Side-chain swaps in an antibody Fv against a phage gp6-like head-tail connector protein

The binder covers a helical surface of a phage gp6-like head-tail connector protein, where exposed hydrophobic side chains lie among polar and acidic ones. All structures and binding outcomes here come from a prediction model, and none is measured in an assay.

Target: MDELLKEFKARMKIYHSSEDDNLKMILAASKEEIQSLVGMFDLTEYPRGKELIFERGRYAYNDQLEYFYPNFQESILNISIDLMSAGEDNGN

Starting Fv: VH: QVQLQQSGDDLVKPGASVKLSCKASGYTFTSRFMDWIKQRPGQGLEWIGRIFPRLRFVYYNEIFKGKATLTVDISSSTAYIQLSSLSSEDSAVYFCARFGDHIAFPAYWGQGTSVTVSS VL: DIQMTQSPASLSASVGETVTITCRTSGDVENRLAWYQQKQGKSPQLLVYNANKLLDGVPSRFSGSGSVTQYTLKISSLQPEDFGNYYCQHLYGLESTFGGGTKVEIK

Folding the sequences together gives this model.
Amino acid sequence: MDELLKEFKARMKIYHSSEDDNLKMILAASKEEIQSLVGMFDLTEYPRGKELIFERGRYAYNDQLEYFYPNFQESILNISIDLMSAGEDNGN
Amino acid sequence: QVQLQQSGDDLVKPGASVKLSCKASGYTFTSRFMDWIKQRPGQGLEWIGRIFPRLRFVYYNEIFKGKATLTVDISSSTAYIQLSSLSSEDSAVYFCARFGDHIAFPAYWGQGTSVTVSS
Amino acid sequence: DIQMTQSPASLSASVGETVTITCRTSGDVENRLAWYQQKQGKSPQLLVYNANKLLDGVPSRFSGSGSVTQYTLKISSLQPEDFGNYYCQHLYGLESTFGGGTKVEIK
């Protein structure tokens, strides 16, 4: 979580720590939801999945979460299929 | 124990609509894609589209846009295909199919529903 | 759109012969290609997925190979139960297409 938060803050250009608890909650919810939708993946080995986690986090932070799902429908579907195609290592 | 039970065969008139069902059992319905495939008599397989029941995301083969509508009823674990403005070219067997466990291709198939459009 | 050409459209073979069926794609499908067998009046059955992975329970006389834009199903030593129709399918990105099919008949 701390490494994920550091990357998310850098991406969001947030250079202070005053929102860290809120950002951690957003990232935890985003990670859980994305992986429940597309399947489990290692964030260090699957950049496209990590991008979904960060984008959902950005939409949630900006109070625009209802726009995330329609905007990322194709990415969600593609990544879900990719993970099934690669799929022998996650929760077999 | 995964089972896809499709509705009975239909005889329909040109210009009408028909709604076919595919009842799923033996797995968590919202956790898997459902594909629909068409096969005209003596012909090959045509992929119609895919629905993700959890979010109701649908992706269609372009040639079936405006012809086919994919929906689900999550409470009954049932997927549907509605075919509109029926013509003789729509006479076919329609299959529902689910991806395999950890296999990103249709591996569990319903028995098919035959639709015959009478002239 | 990725188009697929499956060949031959039909073939005749005797029990014990080896046959090959080819599927060509108009673009790289990154091995996201499957092979199905369909007997008359039945639902298709998956044989091979991801170009070369045999589904559990499918006899080892079936094998898949190929990459990029050319994929092959090989049936070694045909048995009486192997006669029927065969289809390839790609599932690259969000799109999917079946090949035109190959009818394998008794000679």
């Amino acid at each position: 979580m701390d490494e994920l938060l550091k990357e998310f803050k850098a991406r969001m250009k947030i250079y202070h720590s005053s929102e860290d608890d809120n950002l951690k909650m957003i990232l935890a919810a985003s990670k859980e939801e994305i992986q429940s939708l597309v399947g489990m993946f290692d964030l260090t080995e699957y950049p496209r999945g990590k991008e979904l986690i960060f984008e959902r986090g950005r939409y949630a932070y900006n109070d625009q979460l209802e726009y995330f799902y329609p905007n990322f429908q194709e990415s969600i579907l593609n990544i879900s299929i990719d993970l099934m195609s690669a799929g022998e290592d996650n929760g077999n | 124990q995964v089972q896809l039970q499709q509705s009975g065969d239909d005889l329909v008139k040109p210009g009408a609509s028909v709604k076919l069902s595919c009842k799923a059992s033996g797995y968590t319905f919202t956790s898997r894609f459902m594909d629909w495939i068409k096969q005209r008599p003596g012909q090959g397989l045509e992929w119609i589209g895919r629905i993700f029941p959890r979010l109701r995301f649908v992706y269609y083969n372009e040639i079936f846009k405006g012809k086919a509508t994919l929906t689900v009823d999550i409470s009954s674990s049932t997927a549907y295909i509605q075919l509109s403005s029926l013509s003789s070219e729509d006479s076919a067997v329609y299959f529902c199919a689910r991806f395999g466990d950890h296999i990103a291709f249709p591996a569990y198939w319903g028995q098919g529903t035959s639709v015959t459009v009478s002239s | 759109d990725i188009q697929m050409t499956q060949s031959p459209a039909s073939l005749s073979a005797s029990v014990g012969e080896t046959v090959t069926i080819t599927c060509r794609t108009s673009g790289d499908v990154e091995n996201r290609l499957a092979w199905y067998q369909q007997k008359q009046g039945k639902s298709p059955q998956l044989l091979v997925y991801n170009a070369n992975k045999l589904l559990d329970g499918v006899p080892s006389r079936f094998s898949g190979s190929g990459s990029v834009t050319q994929y092959t199903l090989k049936i070694s030593s045909l048995q009486p139960e192997d006669f029927g129709n065969y289809y390839c399918q790609h599932l690259y990105g969000l799109e999917s297409t079946f090949g035109g099919g190959t009818k394998v008949e008794i000679k």

Numbering runs sequentially along each chain and follows no antibody scheme. At the start, the heavy-chain CDR-H2 loop spans target E33, S36, L37 and the stretch from Y69 to L77. CDR-H1, CDR-H3 and the light chain cover the region from target E74 to S85. Each step is compared with the parent sequence, the best design up to that point.

Step 1. For the heavy-chain F33Y/F99W variant, predicted binding improves greatly. In CDR-H3, F99 touches only target M84, whereas W99 reaches L77, I81 and M84. In CDR-H1, Y33 keeps target L77 but gives up S80 and I81. Heavy-chain Y59 joins in, meeting target Q73 and L77 and hydrogen-bonding to the Q73 backbone, while heavy-chain F57 leaves L77 and light-chain L94 leaves N78. The broad indole plausibly buries more of the hydrophobic helix face, though neither swap is tested alone. Both enter the parent sequence.

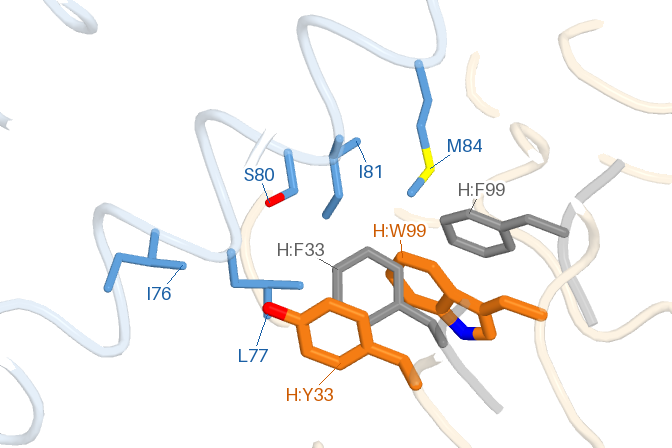
Heavy-chain F33Y/F99W beside target L77, S80, I81 and M84, with old side chains gray, new ones orange and target residues blue. These views use one predicted model apiece and draw its polar contacts as dashes; some don't hold up in repeat predictions, and the text doesn't count them.

Step 2. Under heavy-chain L55I/F57V, predicted affinity falls sharply. In the parent sequence, these CDR-H2 residues cover adjoining patches: L55 lies against target L37 and Y69, and F57 against Y69, Q73 and I76. The variant has no reliable docked structure, so its contacts are unknown. Both replacements branch close to the backbone, and valine probably lacks the ring's reach. Both are dropped.

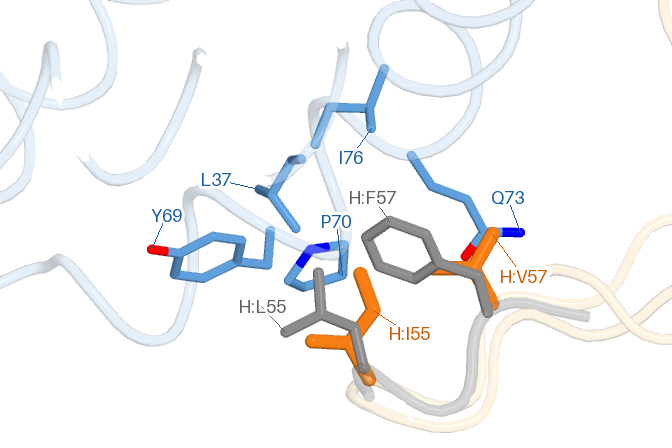
Heavy-chain L55I/F57V, overlaid on the earlier pose, near target L37, Y69, Q73 and I76.

Step 3. Heavy-chain Y33Q/L55E comes out far worse than the parent sequence in modelled binding. The model cannot place this variant with confidence. Glutamine removes the ring beside target L77, and glutamate puts a charge where leucine meets L37 and Y69. Polar groups are costly to bury against such side chains, which may explain why the pair is rejected.

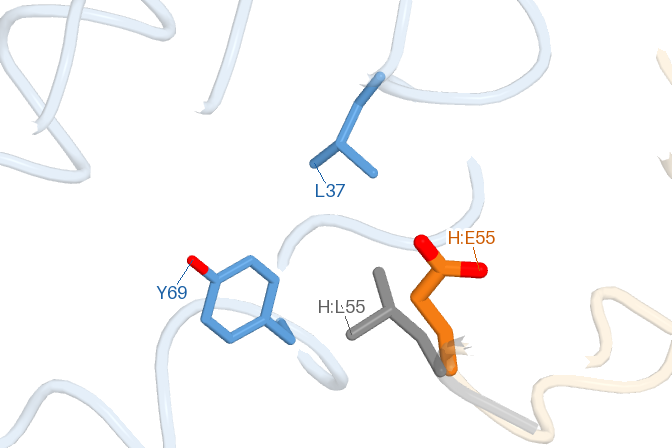
Heavy-chain L55E, overlaid on the earlier pose, near target L37 and Y69.

Step 4. The computed binding call for heavy-chain L55W/F57Y is a large loss. No dependable pose emerges. Both positions border target Y69, so an indole and an added hydroxyl may crowd the space that leucine and phenylalanine fill. The parent sequence stands.

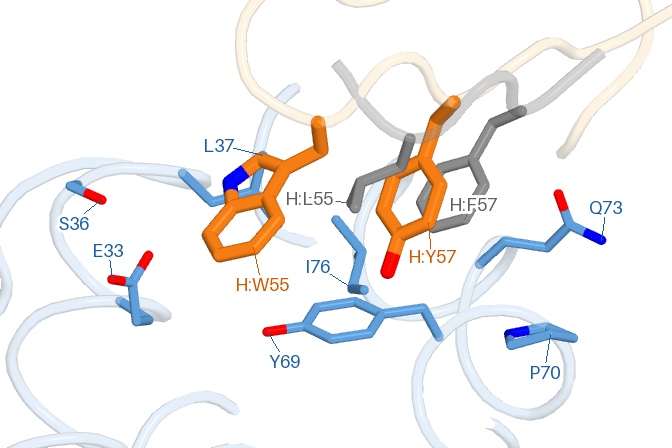
Heavy-chain L55W/F57Y near target L37, Y69, Q73 and I76.

Step 5. One would expect heavy-chain Y33W with light-chain L94W to bind much more weakly than the parent sequence. Y33 and the CDR-L3 residue L94 both touch target L77, and L94 also meets E74. The variant's placement is uncertain, but two indoles converging on one leucine could be too bulky. Neither is kept.

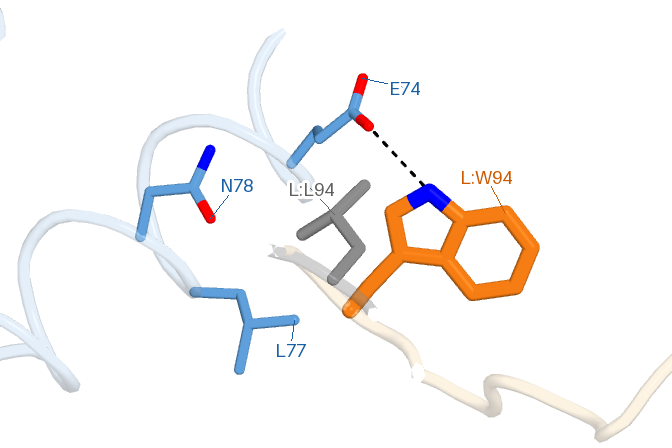
Light-chain L94W near target E74, L77 and N78.

Step 6. For heavy-chain L55G with light-chain L94I, predicted binding deteriorates severely. Glycine removes the side chain covering target L37 and Y69 and may loosen the loop, while isoleucine changes the shape offered to E74 and L77. With no trustworthy complex to inspect, these remain possible causes. The pair is discarded.

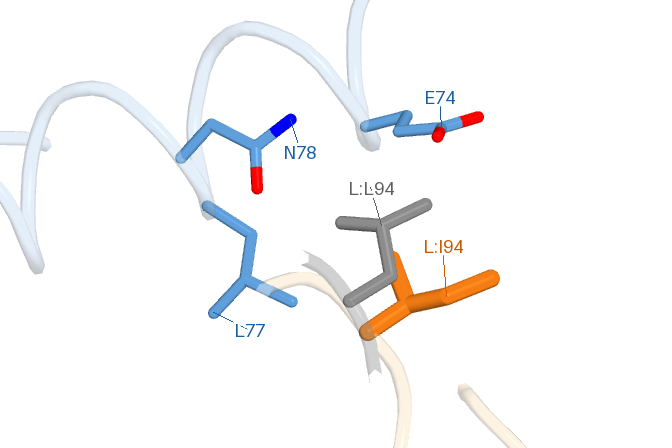
Light-chain L94I near target E74, L77 and N78.

Step 7. Under heavy-chain Y59R with light-chain L94T, modelled affinity moves downward. R59 forms a salt bridge with target E74 but forfeits the tyrosine's contacts with Q73 and L77, including the backbone hydrogen bond. T94 still touches E74 and L77. Heavy-chain V58 also loses its backbone hydrogen bond to target Q73, and heavy-chain A104 leaves M84. The new charge pair apparently does not repay these losses, and the parent sequence stays.

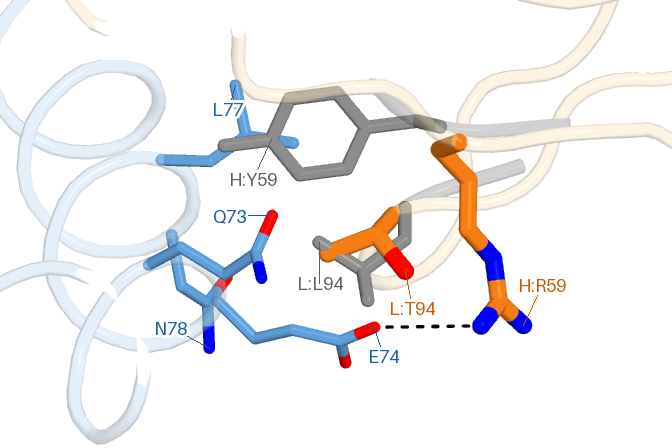
Heavy-chain Y59R and light-chain L94T near target Q73, E74, L77 and N78.

Step 8. Against the parent sequence, heavy-chain F52H/I103V is predicted to bind far worse. F52 in CDR-H2 rests against target L37, while I103 in CDR-H3 only grazes M84. The variant yields no convincing pose. A smaller, more polar ring may cover L37 poorly, although the shortened CDR-H3 side chain could also contribute. Neither swap is retained.

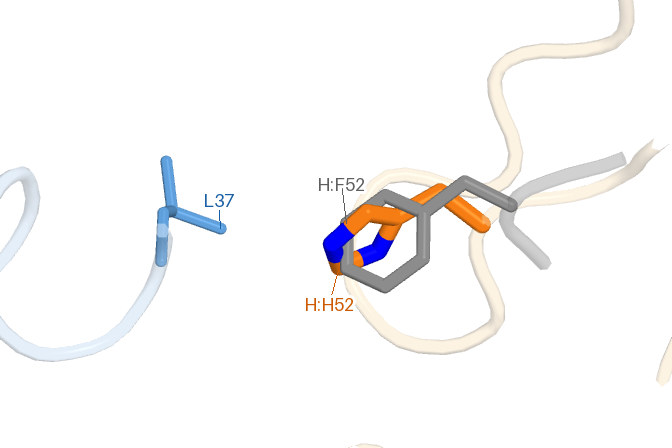
Heavy-chain F52H beside target L37.

Step 9. The predicted binding call for heavy-chain F52Y/W99F is a heavy loss. The docking is again unresolved. Tyrosine brings a hydroxyl near hydrophobic target L37, and phenylalanine removes the indole spanning L77, I81 and M84. This fits a useful role for W99 without isolating it. The parent sequence is unchanged.

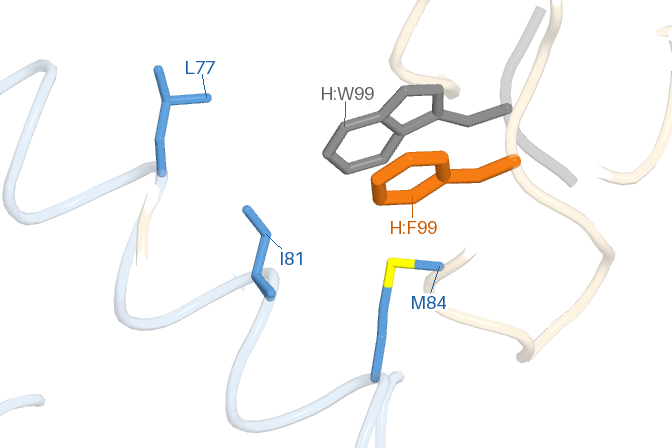
Heavy-chain W99F near target L77, I81 and M84.

Step 10. One would expect much weaker binding from heavy-chain Y33F with light-chain L91P. No credible pose is found. F33 restores the starting residue beside target L77, while proline replaces the CDR-L3 leucine touching I81. Proline restricts the backbone and could distort that loop, but the lost hydroxyl cannot be ruled out as a cause. Both swaps are set aside.

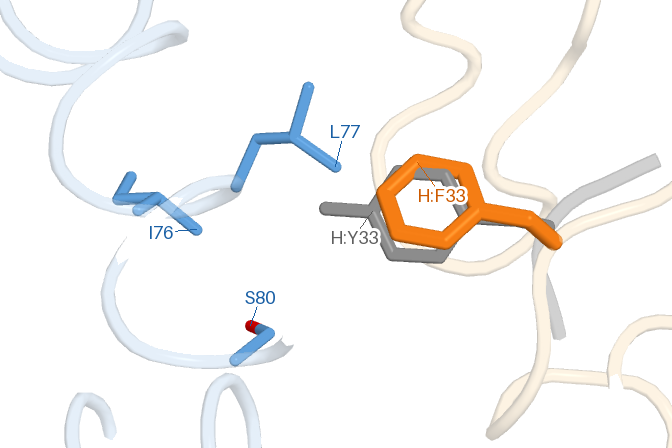
Heavy-chain Y33F near target I76, L77 and S80.

Step 11. For heavy-chain Y59I with light-chain L91I, modelled binding worsens greatly. The variant cannot be docked with any certainty. Isoleucine at heavy-chain 59 lacks the ring and hydroxyl that tyrosine offers target Q73 and L77, and at light-chain 91 it shifts the branch point facing I81. Hydrophobicity alone seems insufficient, and the pair is dropped.

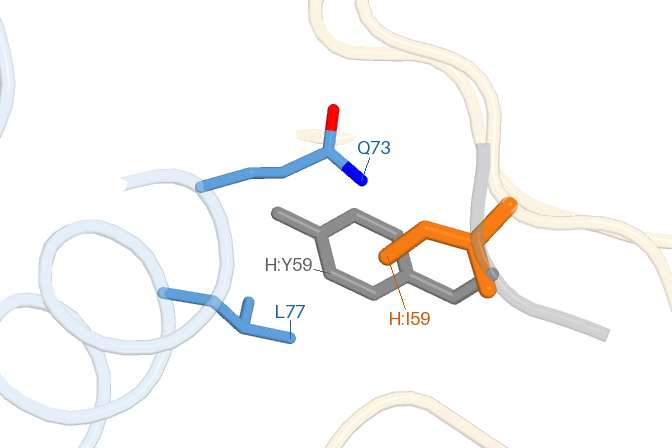
Heavy-chain Y59I near target Q73 and L77.

Step 12. Under heavy-chain V58A/H102N, predicted affinity moves upward. In CDR-H3, H102 only brushes target M84 and N92, whereas N102 hydrogen-bonds to the E88 backbone, a role suited to a small amide. In CDR-H2, A58 has no lasting contact, and the hydrogen bonds from heavy-chain 58 and Y59 to target Q73 disappear. Heavy-chain F57 trades target Y69 and I76 for E74, R50 reaches L77, and R54 gains a hydrogen bond to the S36 backbone. The benefit could come from the new amide or from CDR-H2 resettling. Both swaps join the parent sequence.

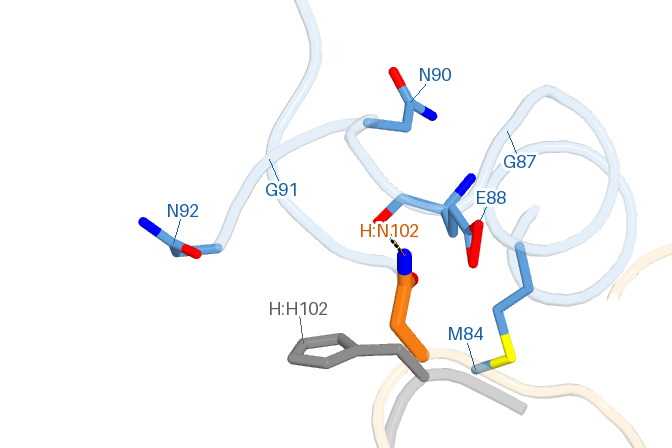
Heavy-chain H102N near target M84, E88 and N92.

Step 13. Heavy-chain F52L with light-chain N50T ranks far below the parent sequence in predicted binding. L52 makes only glancing contact with target L37. In CDR-L2, T50 hydrogen-bonds to target E88, where N50 merely skims M84 and S85. Heavy-chain R54 loses its bond to the S36 backbone, and light-chain R32 leaves S85. Thinner coverage of L37 plausibly outweighs the added hydrogen bond. Neither swap is carried forward.

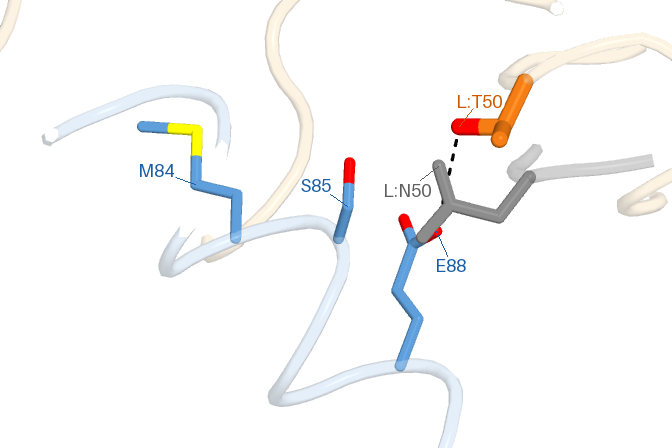
Light-chain N50T near target M84, S85 and E88.

Step 14. The computed binding call for heavy-chain R54W with light-chain G93W is a steep loss. R54 forms a salt bridge with target E33, hydrogen-bonds to S36 and lies along L37. Tryptophan cannot supply that charge, and a second indole may not fit where G93 sits close to target N78 and I81. The model settles on no firm pose, and the parent sequence holds.

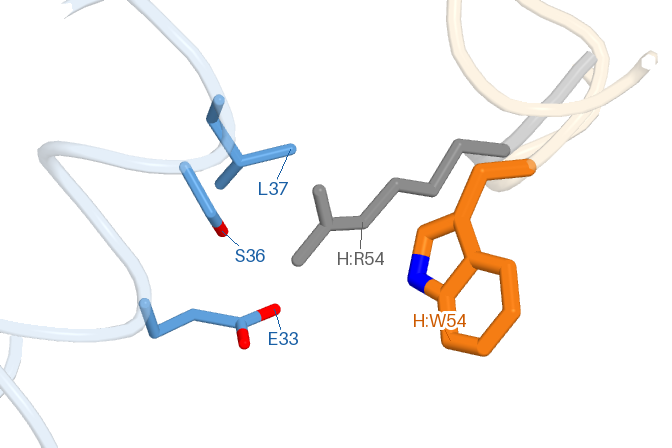
Heavy-chain R54W, overlaid on the earlier pose, near target E33, S36 and L37.

Step 15. One would expect heavy-chain R32H with light-chain V29I to bind more tightly than the parent sequence. Neither position, in CDR-H1 and CDR-L1 respectively, contacts the target consistently before or after the swap, so contacts do not explain the gain. An indirect effect on loop shape is possible. Both swaps are kept.

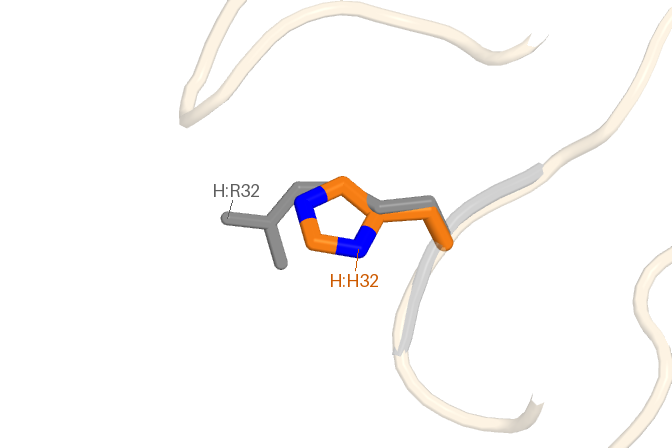
Heavy-chain R32H, with no target residue near enough to be drawn.

The best design overall comes from step 15 and carries heavy-chain R32H/F33Y/V58A/F99W/H102N and light-chain V29I. Its interface is modelled with confidence, and its predicted binding is far better than that of the starting Fv.

Final Fv: VH: QVQLQQSGDDLVKPGASVKLSCKASGYTFTSHYMDWIKQRPGQGLEWIGRIFPRLRFAYYNEIFKGKATLTVDISSSTAYIQLSSLSSEDSAVYFCARWGDNIAFPAYWGQGTSVTVSS VL: DIQMTQSPASLSASVGETVTITCRTSGDIENRLAWYQQKQGKSPQLLVYNANKLLDGVPSRFSGSGSVTQYTLKISSLQPEDFGNYYCQHLYGLESTFGGGTKVEIK

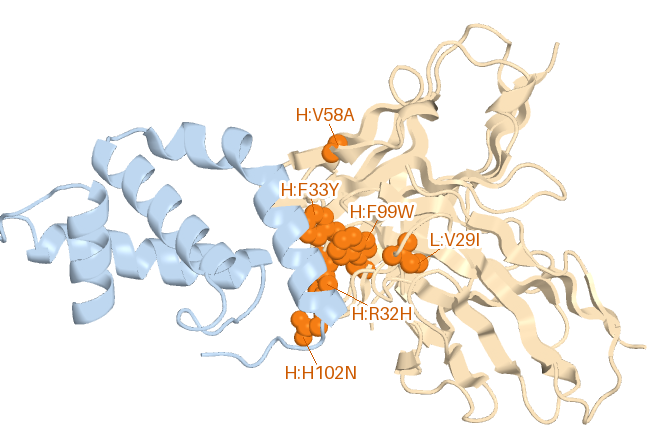
The final complex, with the target pale blue, the binder pale orange and side chains that differ from the start as orange spheres.

The predictions favor close hydrophobic coverage of target L77, I81 and M84. Heavy-chain W99 spans this strip, supported by heavy-chain Y33 and light-chain L94 at L77 and light-chain L91 at I81. In CDR-H2, they favor phenylalanine at 52 against target L37, leucine at 55 against Y69, and aromatics at 57 and 59 around Q73 and E74. Positive charge suits the acidic edges, where heavy-chain R54 pairs with target E33 and light-chain R32 with D82. Small residues at heavy-chain 58 and 102 are favored as a pair, though the N102 bond to target E88 does not persist in the final model.

The predictions argue against polar or shortened side chains over the hydrophobic patches, extra bulk at heavy-chain 33 and 55 or light-chain 93 and 94, and trading an aromatic contact for a new salt bridge or hydrogen bond. Because every step changes two residues, these preferences for individual positions remain inferences.